Designing an antibody against a DUF1893 protein

The starting design is an antibody Fv that sits against helices and adjoining loops of a DUF1893 domain-containing protein from an Oscillospiraceae bacterium. All structures and binding outcomes here are computed, not measured in the lab.

Target: MSVNLTKAREILAGGGFTFAAFNGETALTDDRRGVKPLLDILDRGETLRGFSAADKVVGKAAAFLYVLLDVNEIYADVISGHALSVLEEHNVHAEYSVLTEAVKNRAGTGFCPMETAVLGENVPESALEKIRAEIIELSRNKN

Starting design: VH: EVQLLESGGGLVQPGGSLRLSCAASGFTLSSYLMAWVRQAPGKGLEWVSLLGYSRGRKYYADSVKGRFTISRDNSKNTLFLQMNRLRVEDTAVYFCVRLNFDLPGAFDLWGRGTLVTVSS VL: DIQMTQSPSTLSASVGDRVTMTCRASQTVLKYLAWYQQKPGKAPKLLIYQASSLQSGIPSRFSGSGSGTEFTLTISSLQPDDVATYYCQQSGAFYTFGLGTKVEIK

Structure prediction before any mutation:
């Protein structure tokens, strides 16, 4: 395990964060659940090139976003098999504590909406468009 | 006037090579997913290759992996398909196509196509 | 790989008839299905995207329906200009086209 990944994991564990990343100089943190931390980095036109990231839960949708962000490596407390396959296909090194079959919704009754939206997807750029569309639909439902 | 114009098709022997070009006008190629789709004479449509946004991730159908290479030249707003070790079954009209972000997964813009004939 | 099965392979109908053709995916593609029209010697033209949305500039006699694995293209009143081959295409996982339905006038 690299020094940067070790540091990112320490940062994740030491706060109420869901996401942490470290490149040797700069630390990034976020406490929002789901893919929003990663989407915000993408929407600013930024990358995670040079960063090791630590994350509470990585599903297939998050894995596609990590690929688009060019992250060096990740650690996940929980990772799905679908997410691991995406990361392996795109040569992103992943370590994890728990491997699960799928990331479920909060009620445990079905898949997370983001997971459903990208379930058959193979192209990270195409996945991003589907993820953005799902975020818009979810925000309309809160009105 | 948004357009795609293919060129570089022709007759080639099995085992030969050919490079297709697709000039885009009216939009910036690197801002879109771009692809090649082919159609053998009298047959249906087959997706061949896809080129990602500005970073240029490349994807290929199994039938062409290791033989074809998709690329672009941003300064000329031109997409390419390098075809090596050509086979008779690669004979087709090759279309340059664009995917539109507003229409996820749909090819909304097609070139006229360029014919590649692989024959001894 | 997601296989796409179109039926019928050829369809003959009279001008003014309601024409229906189907497309079946080997596994769910949600709503990520498009329909294209192709006339001989021409490039395909997008008709329908996301199963049921009509592309700009396409006559309203064309409509699409379905989701998951089963999809339908309908021409409400067949016109001479609609003589063509129609292809479905999934984009749930890469891109796969059906083999086409050729529409002819009796």

The prefixes H: and L: mark the antibody's heavy and light chains, and unprefixed residues belong to the target. Numbering runs sequentially along each chain.

In CDR-H2, H:Arg55 and H:Arg57 form salt bridges with Asp70, while H:Tyr53 and H:Tyr59 hydrogen-bond to Glu129 and Glu125, respectively. CDR-L3 lies along Glu121 to Val123, and L:Tyr32 in CDR-L1 rests on Lys130. Each candidate is built from the best design so far, called the baseline, and compared with it.

Problem: What does H:Y59K/L:G92V do?

Solution: This candidate is predicted to bind worse, so the baseline stays. H:Tyr59 lies against Val123 as well as bonding to Glu125, and L:Gly92 makes a backbone hydrogen bond with Glu121. The candidate has no reliable pose, and either the lost ring or the branched valine could be responsible.

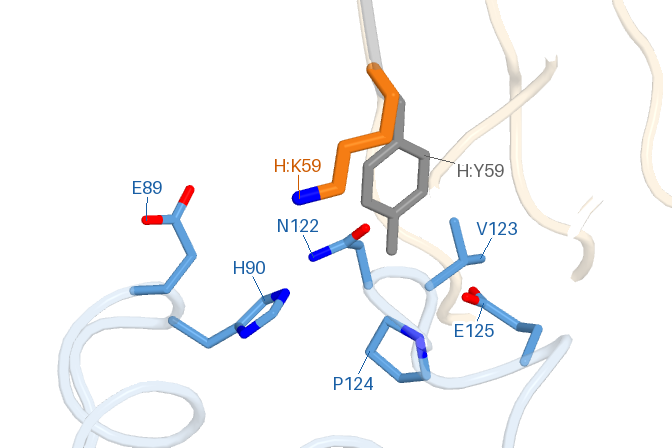
H:Y59K is laid onto the baseline's pose near Val123 and Glu125, with the old side chain gray, the new one orange and target residues blue. Throughout, dashed lines are the polar contacts of just the one model drawn; only those that persist from model to model count as bonds in the text.

Problem: How does H:A106G/L:F94G fare?

Solution: It is predicted to bind more weakly and is set aside. H:Ala106 in CDR-H3 has no stable target contact, whereas L:Phe94 in CDR-L3 covers Asn122 and Val123. Losing the ring seems the likelier cause, although the changes come together and the new pose is uncertain.

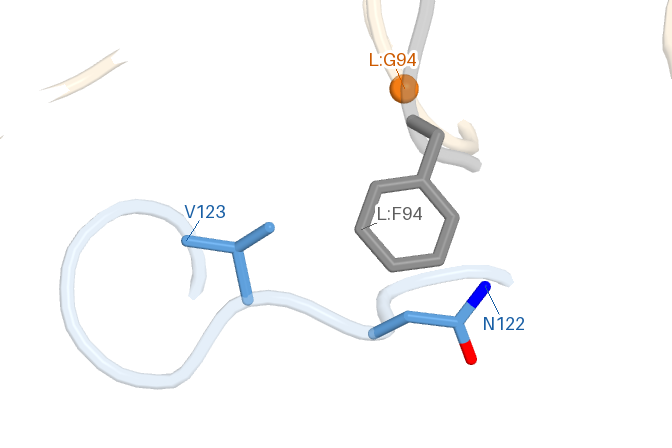
L:F94G is shown beside Asn122 and Val123.

Problem: What happens with H:L33F?

Solution: Predicted binding is worse, and leucine stays. H:Leu33 in CDR-H1 sits against Glu125. A rigid ring may not fit there, but the candidate cannot be placed well enough to tell.

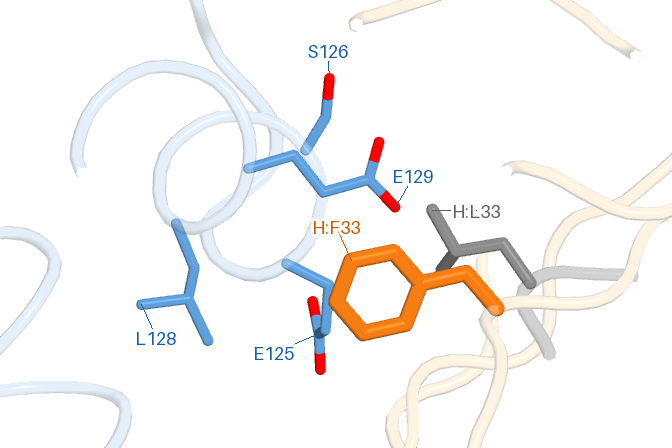
H:L33F is shown with Glu125, Ser126, Leu128 and Glu129.

Problem: What is the effect of L:G92E?

Solution: The candidate is predicted to bind far more tightly and becomes the baseline. Glutamate keeps glycine's backbone bond to Glu121, rests on Gly120 and hydrogen-bonds to that residue's backbone. A backbone hydrogen bond also links it to Lys130. In CDR-H2, H:Tyr53 and H:Ser54 gain backbone bonds with Glu125, while H:Arg57 loses its salt bridge to it. The new side chain probably helps by reaching loop surface that glycine leaves uncovered.

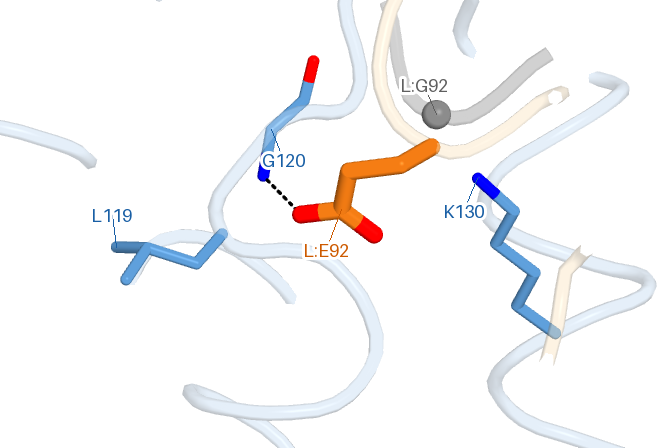
L:G92E is shown near Leu119, Gly120 and Lys130.

Problem: With L:Glu92 in place, what does L:Y32E do?

Solution: It is predicted to bind far worse and is dropped. In the baseline, L:Tyr32 hydrogen-bonds to the backbone of Ala117 and lies against Lys130. Glutamate might seem a natural partner for lysine, yet no dependable pose emerges. The ring's shape and reach may matter more than an opposite charge.

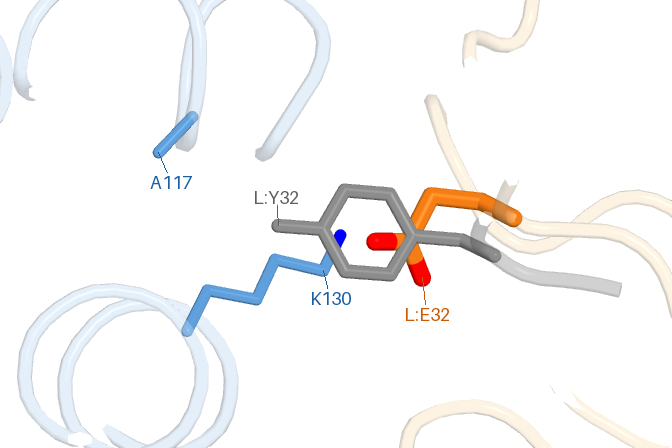
L:Y32E is shown with Ala117 and Lys130.

Problem: How does H:Y53W/H:S54T compare?

Solution: Much weaker binding is predicted, so neither change is kept. Both original residues touch Glu125 and form backbone bonds with it. Tryptophan preserves these contacts and reaches Leu128, while threonine hydrogen-bonds to Glu125 but loses serine's packing. These modest differences do not explain so large a drop.

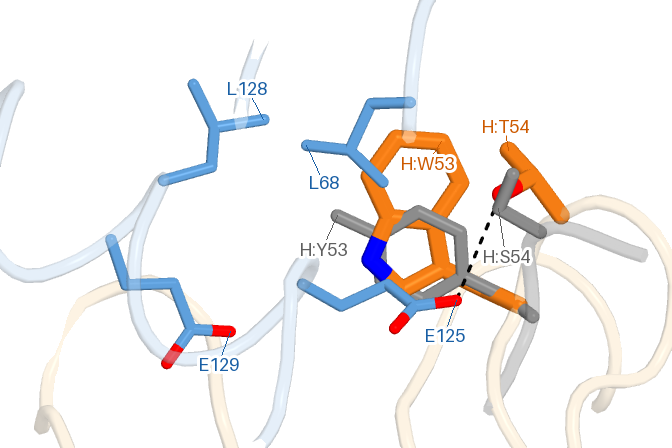
H:Y53W/H:S54T is shown among Leu68, Glu125, Leu128 and Glu129.

Problem: What comes of H:S54Y/L:F94E?

Solution: The pair is predicted to bind worse, leaving the baseline unchanged. H:Tyr54 retains serine's Glu125 contacts, leans on Leu68 and bonds to its backbone. L:Glu94, however, only grazes Asn122 and gives up Val123. Putting a charge in place of the ring beside that nonpolar residue may outweigh the added contacts, though neither change is tested alone.

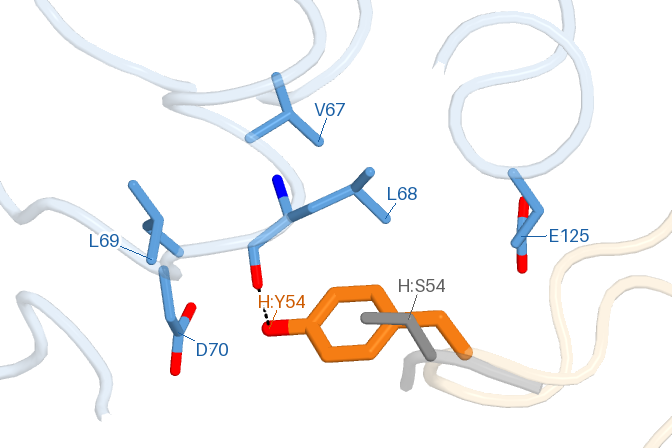
H:S54Y is shown near Val67 to Asp70 and Glu125.

Problem: What does H:Y53F do on its own?

Solution: This candidate is predicted to bind more weakly, so tyrosine remains. Phenylalanine keeps the same packing and backbone bond with Glu125. Nearby, H:Ser54 stops packing against Glu125 and H:Arg57 regains its salt bridge there. The hydroxyl appears useful, but this baseline's contacts do not show why.

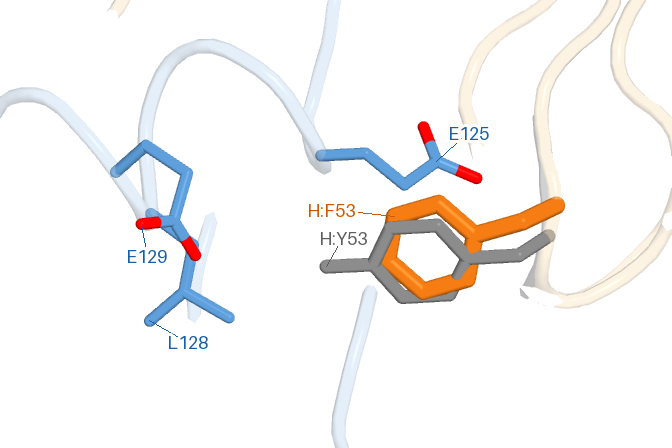
H:Y53F is shown with Glu125, Leu128 and Glu129.

Problem: How does L:Y32R/L:A93Q fare?

Solution: Predicted binding is far worse, and the pair is discarded. L:Ala93 only brushes Gly120, whereas L:Tyr32 engages Ala117 and Lys130. Arginine removes the ring and could repel the lysine, but with paired changes and no trustworthy pose, that remains a guess.

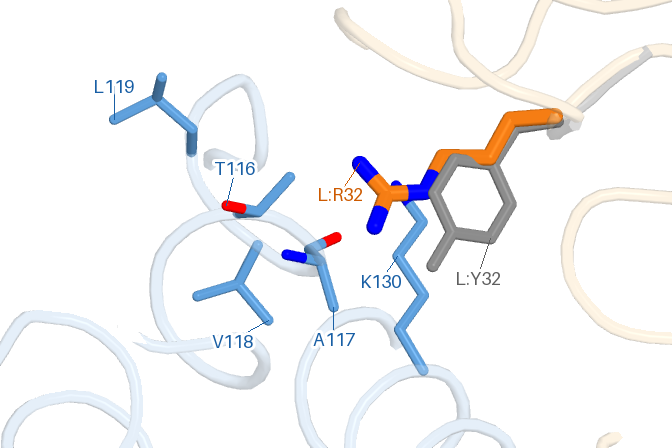
L:Y32R is laid onto the baseline's pose near Thr116 to Leu119 and Lys130.

Problem: What happens with L:F94G alone?

Solution: It is predicted to bind far more weakly and is not kept. Glycine loses the ring's hold on Asn122 and Val123. The heavy chain is affected too: H:Leu33 leaves Ser126, and H:Tyr53 and H:Ser54 lose their backbone bonds with Glu125, although H:Tyr59 gains contacts with Pro124 and Glu125. The ring may therefore help seat both chains.

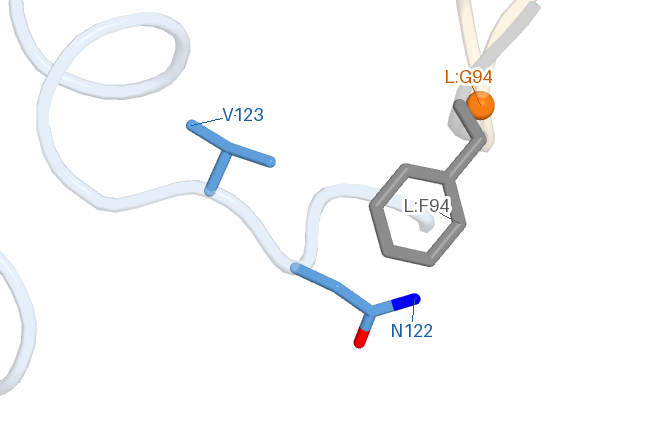
L:F94G is shown next to Asn122 and Val123.

Problem: What about L:F94V?

Solution: Valine is also predicted to bind much worse, so phenylalanine stays. It makes no lasting target contact, and the same heavy-chain contacts disappear. Being hydrophobic seems insufficient without the size to reach Asn122 and Val123.

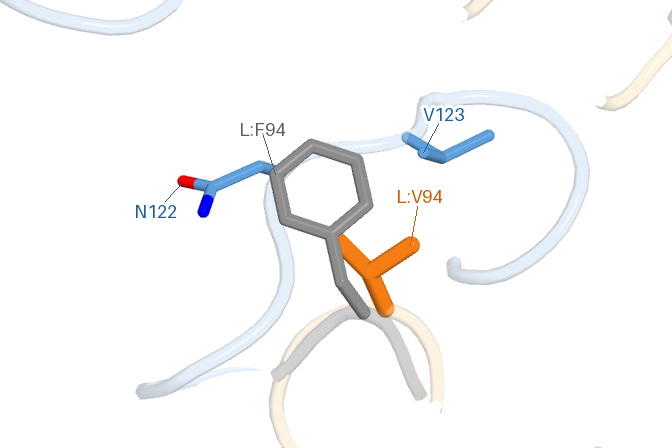
L:F94V is shown with Asn122 and Val123.

Problem: What is the effect of L:E92F?

Solution: The candidate is predicted to bind better and takes over as the baseline. Phenylalanine gives up the hydrogen bonds to Gly120 and Glu121, keeps the backbone bond with Lys130, and spreads across Leu119 as well as Gly120. Elsewhere, L:Lys31 gains a salt bridge with Glu134 and L:Ala93 settles on Gly120. Covering the nonpolar leucine plausibly more than repays the lost bonds.

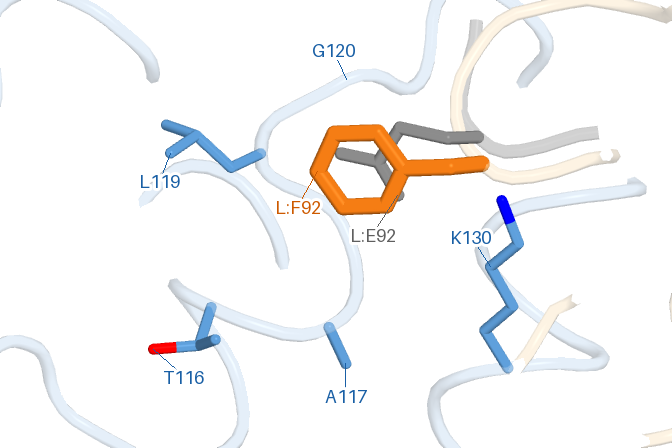
L:E92F is shown near Leu119, Gly120 and Lys130.

Problem: With L:Phe92 in place, what does H:S54I/H:L103K do?

Solution: It is predicted to bind more tightly, and both changes join the baseline. Isoleucine keeps serine's Glu125 contacts and adds hydrophobic packing against Leu68, while neighbouring H:Tyr53 regains its hydrogen bond to Glu129. In CDR-H3, neither H:Leu103 nor H:Lys103 steadily touches the target. The contacts offer an explanation at H:Ile54, but the gain can be assigned only to the pair.

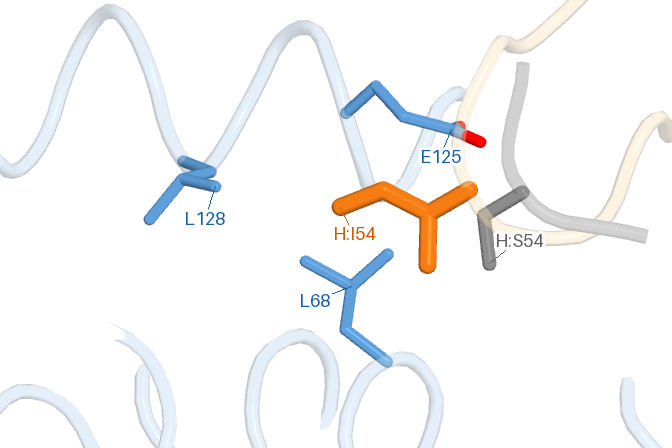
H:S54I is shown with Leu68, Glu125 and Leu128.

Problem: How does H:Y53F/L:F94G compare?

Solution: Far weaker binding is predicted, and the baseline stands. H:Phe53 still meets Glu125 but has no hydroxyl for Glu129. L:Gly94 leaves Asn122 and Val123 and merely skims Gly120, and L:Phe92 comes off Leu119. The result agrees with each change's earlier cost on its own.

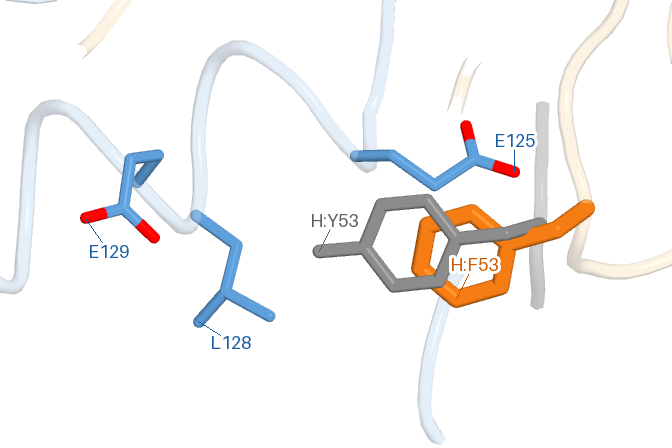
H:Y53F is shown beside Glu125, Leu128 and Glu129.

The best design overall carries H:S54I/H:L103K/L:G92F. It is predicted to bind far better than the start, with a confidently modelled interface.

Final design: VH: EVQLLESGGGLVQPGGSLRLSCAASGFTLSSYLMAWVRQAPGKGLEWVSLLGYIRGRKYYADSVKGRFTISRDNSKNTLFLQMNRLRVEDTAVYFCVRLNFDKPGAFDLWGRGTLVTVSS VL: DIQMTQSPSTLSASVGDRVTMTCRASQTVLKYLAWYQQKPGKAPKLLIYQASSLQSGIPSRFSGSGSGTEFTLTISSLQPDDVATYYCQQSFAFYTFGLGTKVEIK

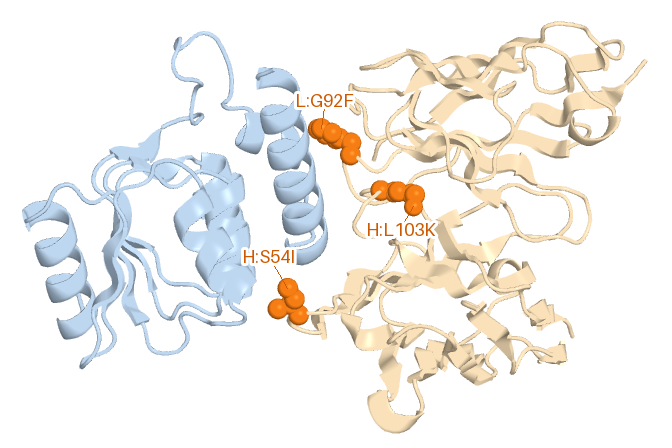
The final complex is shown with the target pale blue, the antibody pale orange and the side chains that differ from the start as orange spheres.

The predictions favor aromatic light-chain side chains along the target stretch from Ala117 to Val123. L:Phe94 covers Asn122 and Val123, and L:Tyr32 spans Ala117 and Lys130. At L:92, glutamate reaches Gly120 and does much better than glycine, while phenylalanine also covers Leu119 and does better still.

On the heavy chain, they favor leucine at H:33 and tyrosine at H:53, both against Glu125, with the tyrosine also bonding to Glu129. Isoleucine at H:54 appears to suit Leu68, although it is tested only alongside H:L103K. The best design also keeps H:Tyr59 on Val123 and H:Arg55 paired with Asp70, neither of which is changed in isolation.

The predictions argue against shrinking L:Phe94, trading L:Tyr32 for a charged residue, or putting phenylalanine at H:33 or H:53. Paired changes also cast doubt on glutamate at L:94 and tryptophan at H:53. Although this target surface is rich in charges, it appears to reward well-fitted rings and nonpolar packing, supported by hydrogen bonds.